Substitutions in a minibinder directed at a DNA primase/polymerase bifunctional N-terminal domain-containing protein

Target sequence: MDTQSREVNLDWIPASGFQLRKAGVQFDAVRVDDEDGRRLADLLERMTGGDPGPVVIEAYGRRSVYFLVPPGSTAHRPWPRGVIRLNSGPAHVSYIPVPALRGRTWPLSWRFPPVAADRFVHPLLLRNAACALLS

Starting binder sequence: VVFRWSDGDLSVEQDDDGTVTIRIRRDKEEANAADVIAIVSAVLVLLDLADEELVIDVTATIYPDTVDYDVEIRPV

Here is the predicted structure of the unmutated complex.
């Protein structure tokens, strides 16, 4: 088996630094700040056996954690307090910060990098984990 | 340059080809991506660009006490 033959084309990942990507196009996000966000990421890793989907982490400030989810997937169910939903609608636009895979991306980095262009954090799993941890 | 505005820790410039450059300075303890996003969103509304398809690149430069964010906004 050739484990090197495929280059994954991830159009929404920048070559350097980070980009602001409009929510509702390729993905939405859920933001949870500080230690709650980190605990949620760790819980999600355990629940998924090490493959939770793409998660961005910020080293400074509010030390936010961003869970990238399918577009439109945060709108239909309630989320616990402490969760910020980053989606877009007719009356609002949200942006999601996406770091490069390599290089100097501070203050952002991938806690769990994307493994495919259309594979995201499972939204129901994330919501259930958030409810268990933050309620 | 068709538009230029600055106020201390924030500057905004739009040049003839439509590229918008924003420079944001923050104390390190207060630096965060959500603040950068809020500023960029406000600038896009102000310049009537919120509905456009754009590339928004950000680079952070770290100094001993501050962080500078350099934002470049250009058409796809």
């Amino acid at each position: 088996m050739d484990t090197q033959s495929r280059e994954v084309n991830l159009d929404w990942i920048p070559a350097s630094g980070f980009q602001l990507r409009k929510a509702g196009v390729q993905f939405d996000a859920v933001r949870v700040d500080d230690e709650d966000g980190r605990r949620l990421a760790d819980l999600l890793e355990r629940m998924t056996g090490g493959d939770p989907g793409p998660v961005v982490i910020e080293a400074y400030g509010r030390r936010s954690v961003y869970f990238l989810v399918p577009p439109g997937s945060t709108a239909h169910r309630p989320w616990p307090r402490g969760v910020i939903r980053l989606n877009s609608g007719p009356a609002h636009v949200s942006y999601i910060p996406v770091p490069a895979l390599r290089g100097r991306t501070w203050p952002l980095s991938w806690r769990f990098p994307p493994v495919a262009a259309d594979r995201f954090v499972h939204p129901l799993l994330l919501r259930n984990a958030a409810c268990a941890l933050l309620s | 340059v068709v538009f230029r505005w600055s106020d201390g820790d924030l500057s905004v410039e739009q040049d003839d080809d439509g590229t918008v450059t924003i420079r944001i300075r923050r104390d390190k303890e207060e630096a965060n991506a959500a603040d950068v996003i809020a500023i960029v969103s406000a600038v896009l509304v102000l310049l009537d660009l919120a509905d456009e398809e754009l590339v928004i690149d950000v680079t952070a430069t770290i100094y001993p006490d501050t962080v500078d964010y350099d934002v470049e906004i250009r058409p796809v």

The site on this primase/polymerase domain protein comprised several strands and neighbouring loops. In strand 4 of the 76-residue binder, Ile56 and Val58 paired backbone to backbone with target Leu20 and Phe18. Binder helix 1 covered target Leu20, Tyr95, Pro97 and Leu108, the preceding loop met target Tyr60 and Gly61, and strands 4 and 5 rested against target Trp106.

Every structure and binding effect described here was predicted by computation, not measured. Each mutant was compared with the parent sequence, meaning the best design up to that point.

1. E29M/I37V left computed binding about the same. In helix 1, the shorter Val37 kept target Leu20 and Tyr95 but lost Pro97, while loop residue 29 remained peripheral. Binder Asn32 and Asp35 gained polar contacts with target Arg62, possibly in compensation. The parent sequence was retained.

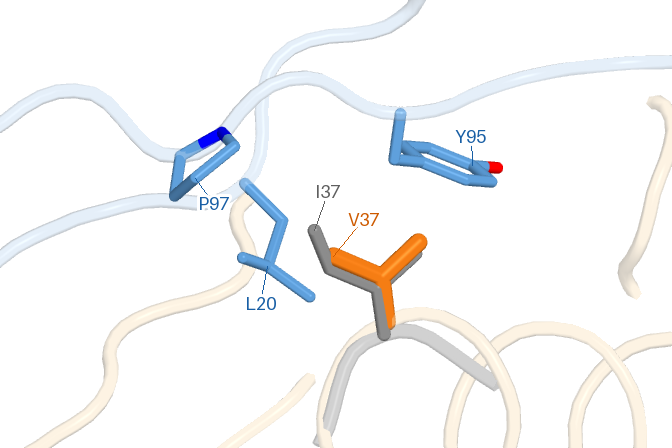
I37V is shown with target Leu20, Tyr95 and Pro97, the old side chain in gray, the new in orange and target residues in blue. Here and below, any dashes link polar atoms that lie close in one sampled model; only those that persist from model to model count as bonds in the text.

2. A33E/V45E was predicted to weaken binding greatly. Binder Ala33 had packed against target Pro97 and Leu108; Glu33 instead met target Phe18 and Pro107 and lay close to Glu58. Repulsion between the carboxylates was a likely cause, although Glu45, which made no stable target contact, may also have disturbed helix 1.

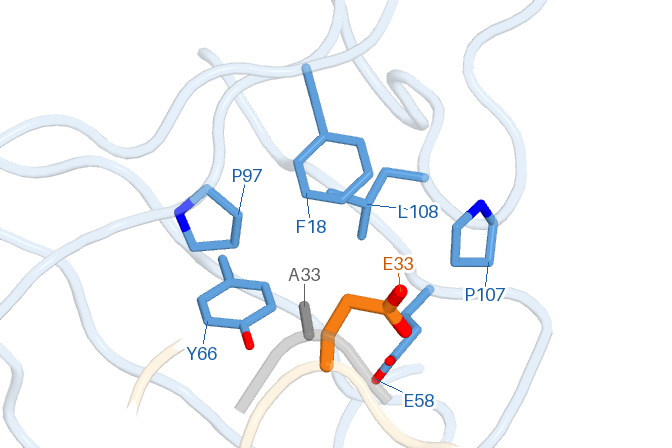
A33E is shown among target Phe18, Glu58, Pro97, Pro107 and Leu108.

3. With A31E/E52D, the modelled interface deteriorated. Binder loop residue 31 lost its backbone hydrogen bond to target Gly61 and, while touching Tyr60, brought a negative charge near target Glu58. This apparently outweighed a new backbone hydrogen bond from binder Asp52 to target Lys22.

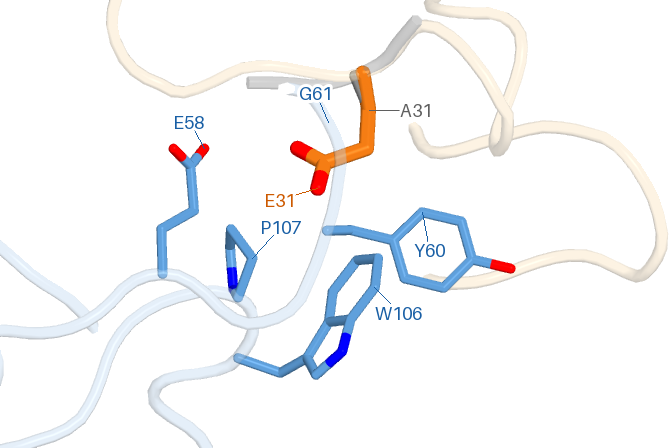
A31E appears beside target Glu58, Tyr60 and Gly61.

4. E29L/Y69D was a much poorer predicted binder and adopted a different pose. Tyr69 in strand 5 had packed against target Phe18, whereas neither new residue contacted the target consistently. Since position 29 had tolerated methionine, exchanging the aromatic ring for a charge was the likelier cause.

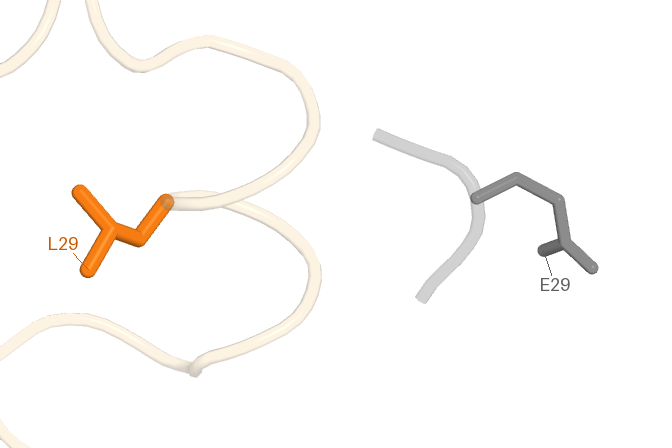
E29L is shown with the parent overlaid on the mutant and no target residue near enough to draw.

5. Computed binding went down sharply with S41W/A60M. Trp41 in helix 1 reached target Val93 and Tyr95, and Met60 in strand 4 added target Phe18 and Pro107 to its Trp106 contact. Binder Val67, however, lost Trp106, suggesting that the added bulk disrupted the existing fit.

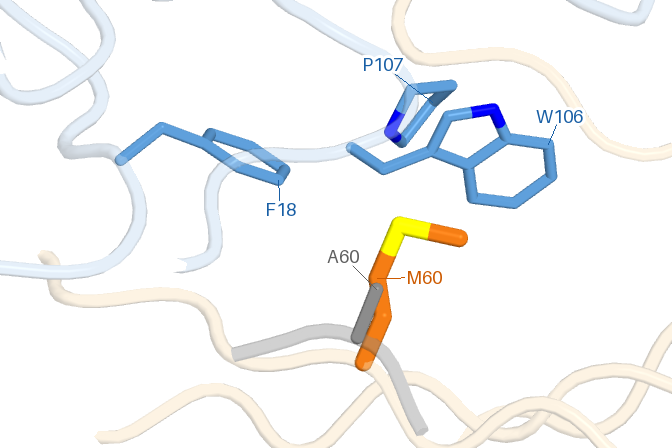
A60M is drawn with target Phe18, Trp106 and Pro107.

6. E29F/D57N made little difference to predicted binding and was not carried forward. Binder Phe29 leaned on target Tyr60, and Asn57 in strand 4 preserved the hydrogen bond to target Gln19, so a charge at position 57 seemed dispensable. Binder Asn32 and Asp35 again engaged target Arg62.

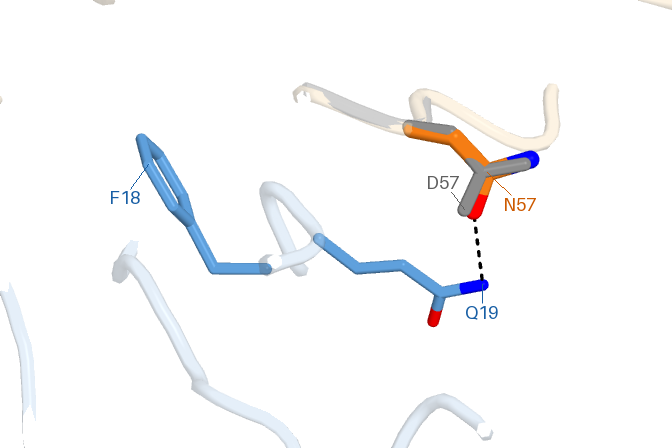
D57N appears next to target Phe18 and Gln19.

7. N32Q/S41G was predicted to impair binding. The longer Gln32 in the binder loop hydrogen-bonded to the backbone of target Arg62, but Gly41 gave up a glancing contact with target Tyr95. Glycine's flexibility may also have destabilised helix 1.

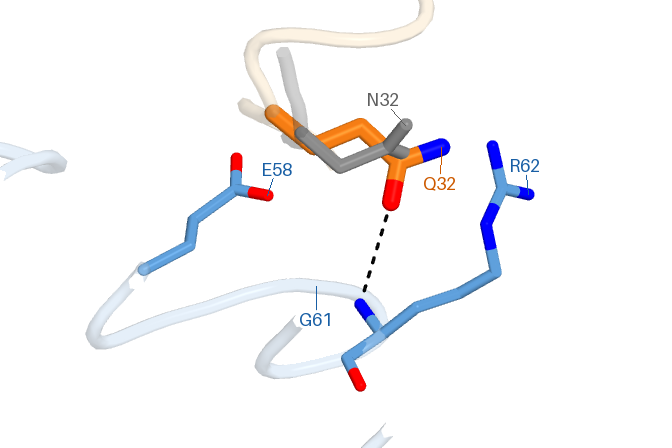
N32Q is shown near target Glu58, Gly61 and Arg62.

8. With A34P/I62R, the modelled interface improved, and this mutant became the parent sequence. Binder Ala34 had only grazed the target, whereas Pro34 packed against target Arg31 and Arg62. Proline suits the first turn of a helix and may have steadied the adjoining binder loop, which made new contacts with target Tyr60 and Gly61. The binder's own Arg62 lay against target Trp106, as isoleucine had. The two contributions could not be separated.

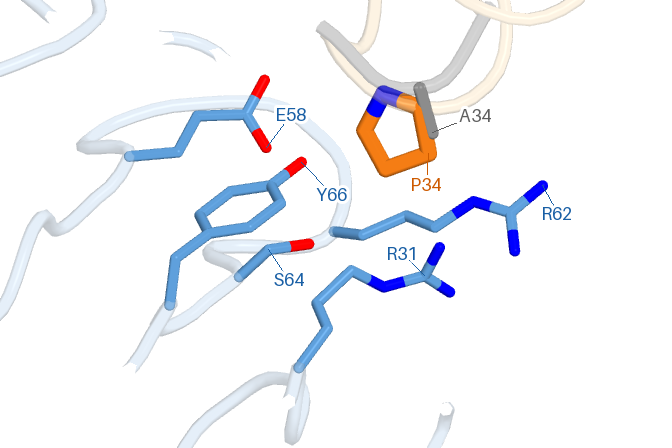
A34P is drawn with target Arg31, Arg62, Ser64 and Tyr66.

9. P34N/R62M was a poorer predicted binder than the new parent sequence. Binder Asn34 hydrogen-bonded to target Arg31, Ser64 and Tyr66, and Met62 kept target Trp106. However, binder Asn32 and Asp35 lost their hydrogen bond and salt bridge to target Arg62, which the new bonds apparently did not offset.

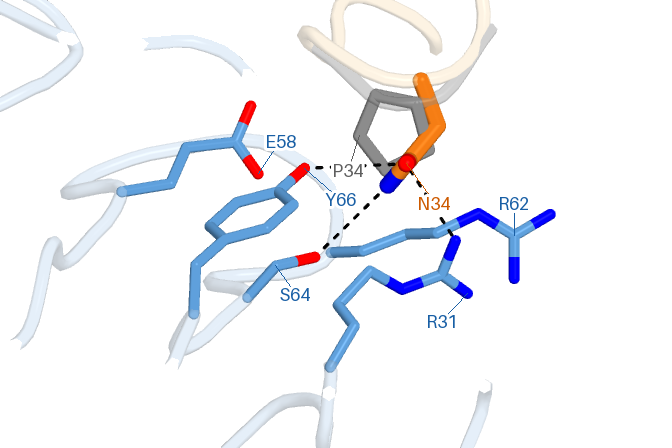
P34N appears among target Arg31, Arg62, Ser64 and Tyr66.

10. N32E/S41W was predicted to weaken binding severely. Binder Glu32 formed a salt bridge with target Arg62, but Asp35 lost its own, and binder Pro34 parted from target Arg31. Trp41 again met target Val93 and Tyr95; its presence in both this mutant and mutant 5 suggested that it was too large.

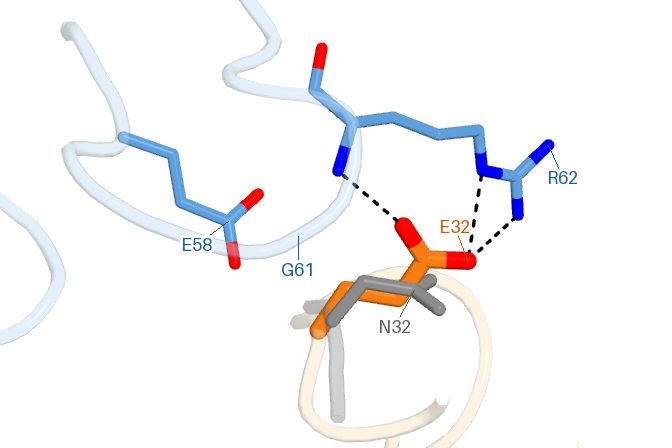
N32E is shown beside target Glu58, Gly61 and Arg62.

11. Computed binding fell steeply with V40W/E52N. No reliable pose was obtained, so the new contacts could not be read. Binder Val40 had rested on target Leu20, where tryptophan plausibly lacked room, and Glu52 had made a backbone hydrogen bond to target Lys22.

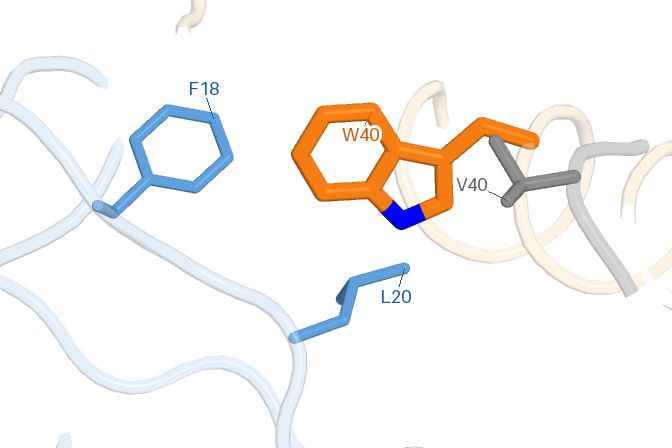
V40W is drawn with target Phe18 and Leu20.

12. With A33Y/D57W, the modelled interface deteriorated markedly. Binder Tyr33 spread across target Phe18, Leu20, Glu58, Pro97 and Leu108, while Trp57 reached target Pro14 but forfeited the hydrogen bond to Gln19. Binder Asn32 also lost its bond to target Arg62. Crowding by either ring, or the missing bonds, could have been responsible.

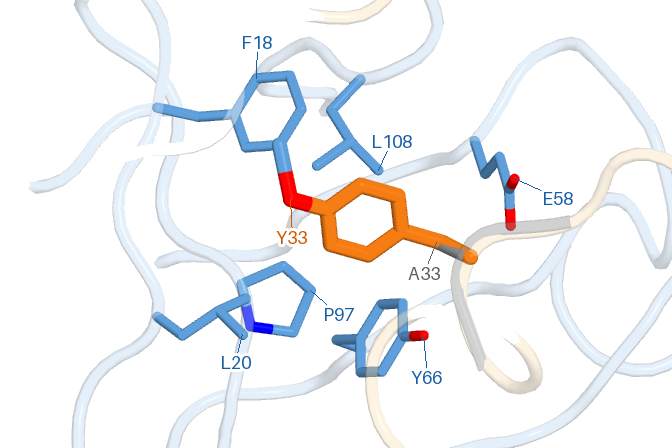
A33Y appears among target Phe18, Leu20, Glu58, Pro97 and Leu108.

13. I56H/D57L was a far poorer predicted binder. Binder Ile56 had paired with the backbone of target Leu20 and packed against Leu20 and Tyr95; His56 merely brushed target Phe18, and Leu57 lost target Gln19. The pose shifted, consistent with this part of strand 4 acting as an anchor.

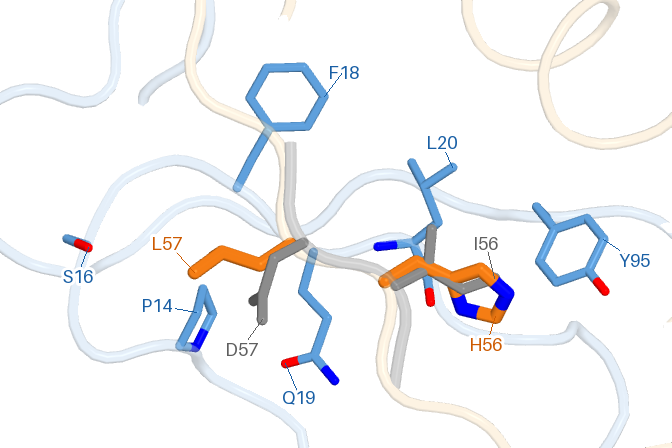
I56H/D57L is shown with target Phe18, Gln19, Leu20 and Tyr95.

14. R62Y/V67L was predicted to impair binding greatly. In the parent sequence, both strand residues touched target Trp106, and Val67 also met target Tyr60. The mutant could not be placed with confidence, so its contacts offered no explanation.

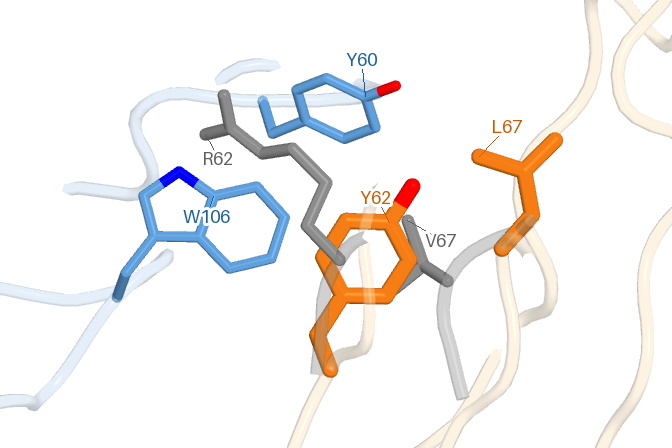
R62Y/V67L is overlaid on the parent pose beside target Tyr60 and Trp106.

15. Computed binding went down with P34I/A50S. Binder Ile34 still packed against target Arg31 and Arg62, and Ser50 kept the backbone hydrogen bond to target Lys22. Binder Asn32, however, lost its hold on target Gly61 and Arg62, supporting the idea that proline helped to position the loop.

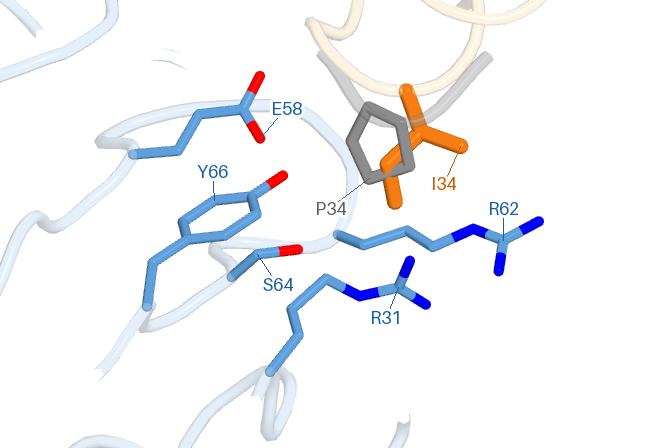
P34I is drawn near target Arg31, Arg62, Ser64 and Tyr66.

16. A31G/E52S was predicted to weaken binding. Without a methyl group, binder residue 31 only skimmed target Tyr60, and Ser52 lost the backbone hydrogen bond to target Lys22. Both binder loops thus appeared less firmly seated.

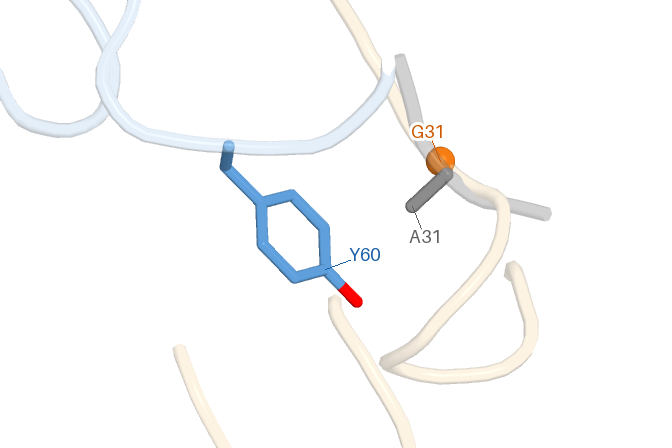
A31G appears beside target Tyr60.

17. A33L/S41T was predicted to strengthen binding and became the parent sequence. Binder Leu33 kept the backbone hydrogen bond to target Glu58 and added packing against Phe18, Pro97 and Leu108. Leucine probably suited this hydrophobic patch because it lacked glutamate's charge and tyrosine's bulk. Thr41 touched target Tyr95 as serine had and may also have contributed. Binder Ala60 and Arg62 gained contacts with target Phe18 and Tyr60, respectively.

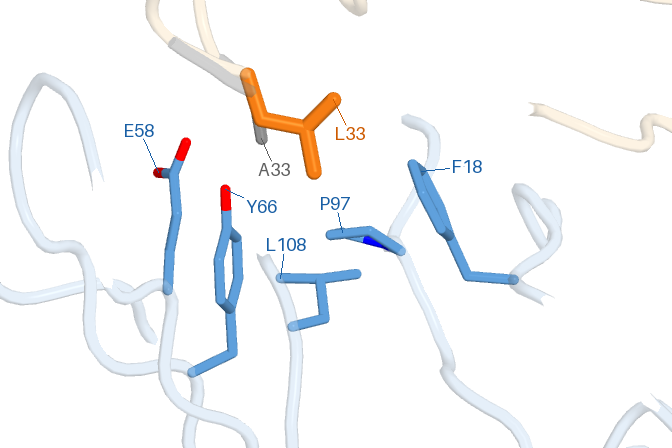
A33L is shown among target Phe18, Glu58, Pro97 and Leu108.

18. R62P/T66N left the modelled interface about as good as before and was not adopted. Binder Pro62 kept target Trp106 but lost Tyr60, suggesting that arginine's longer reach mattered little. Residue 66 in strand 5 made no lasting target contact in either form.

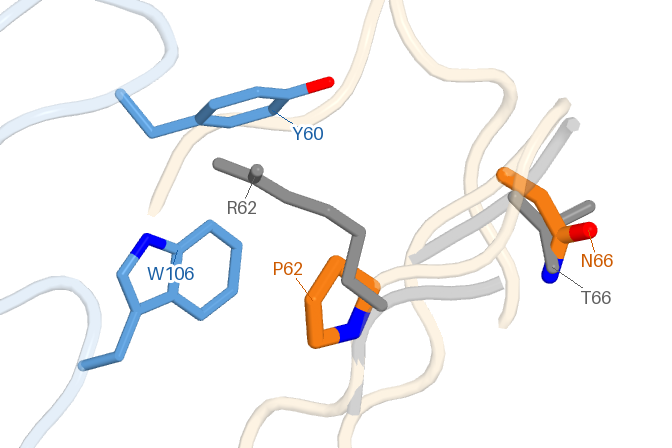
R62P/T66N is drawn with target Tyr60 and Trp106.

The best design overall was mutant 17, which carried A33L/A34P/S41T/I62R and was a better predicted binder than the starting sequence, with a confidently modelled interface.

Final binder sequence: VVFRWSDGDLSVEQDDDGTVTIRIRRDKEEANLPDVIAIVTAVLVLLDLADEELVIDVTATRYPDTVDYDVEIRPV

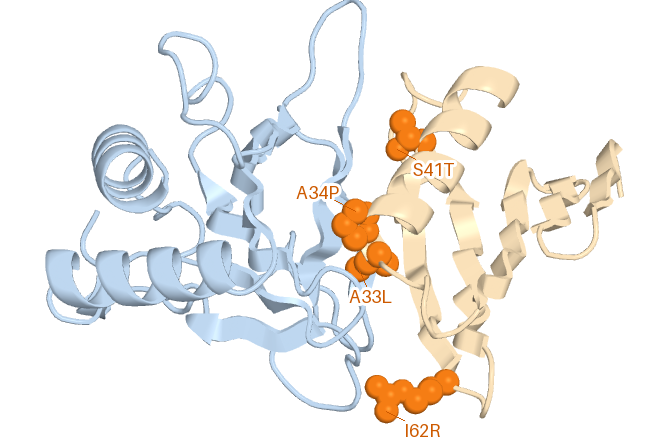
The final complex is shown with the target in pale blue, the binder in pale orange and the A33L/A34P/S41T/I62R side chains as orange spheres.

Taken together, the predictions favoured a binder strand paired with target Phe18 and Leu20, bearing hydrophobic Ile56 and Val58 and, between them, aspartate or asparagine to hydrogen-bond with target Gln19. In helix 1 they favoured leucine at 33, proline at 34, modest aliphatic residues at 37 and 40, and serine or threonine at 41. Around this core, the best model kept binder Ala31 against target Tyr60, Asn32 and Asp35 bonded to target Arg62, Val67 against target Trp106, and the backbone at 50 and 52 bonded to target Lys22. Binder positions 29 and 62 accepted several side chains.

Because substitutions came in pairs, individual liabilities remained inferences. The predictions nonetheless disfavoured acidic residues at binder positions 31 and 33 near target Glu58, large aromatics at 33, 40, 41 and 57, glycine at 31 and 41, and polar replacements for Ile56 or Tyr69. Extra contacts often brought no predicted gain when established ones were lost alongside them.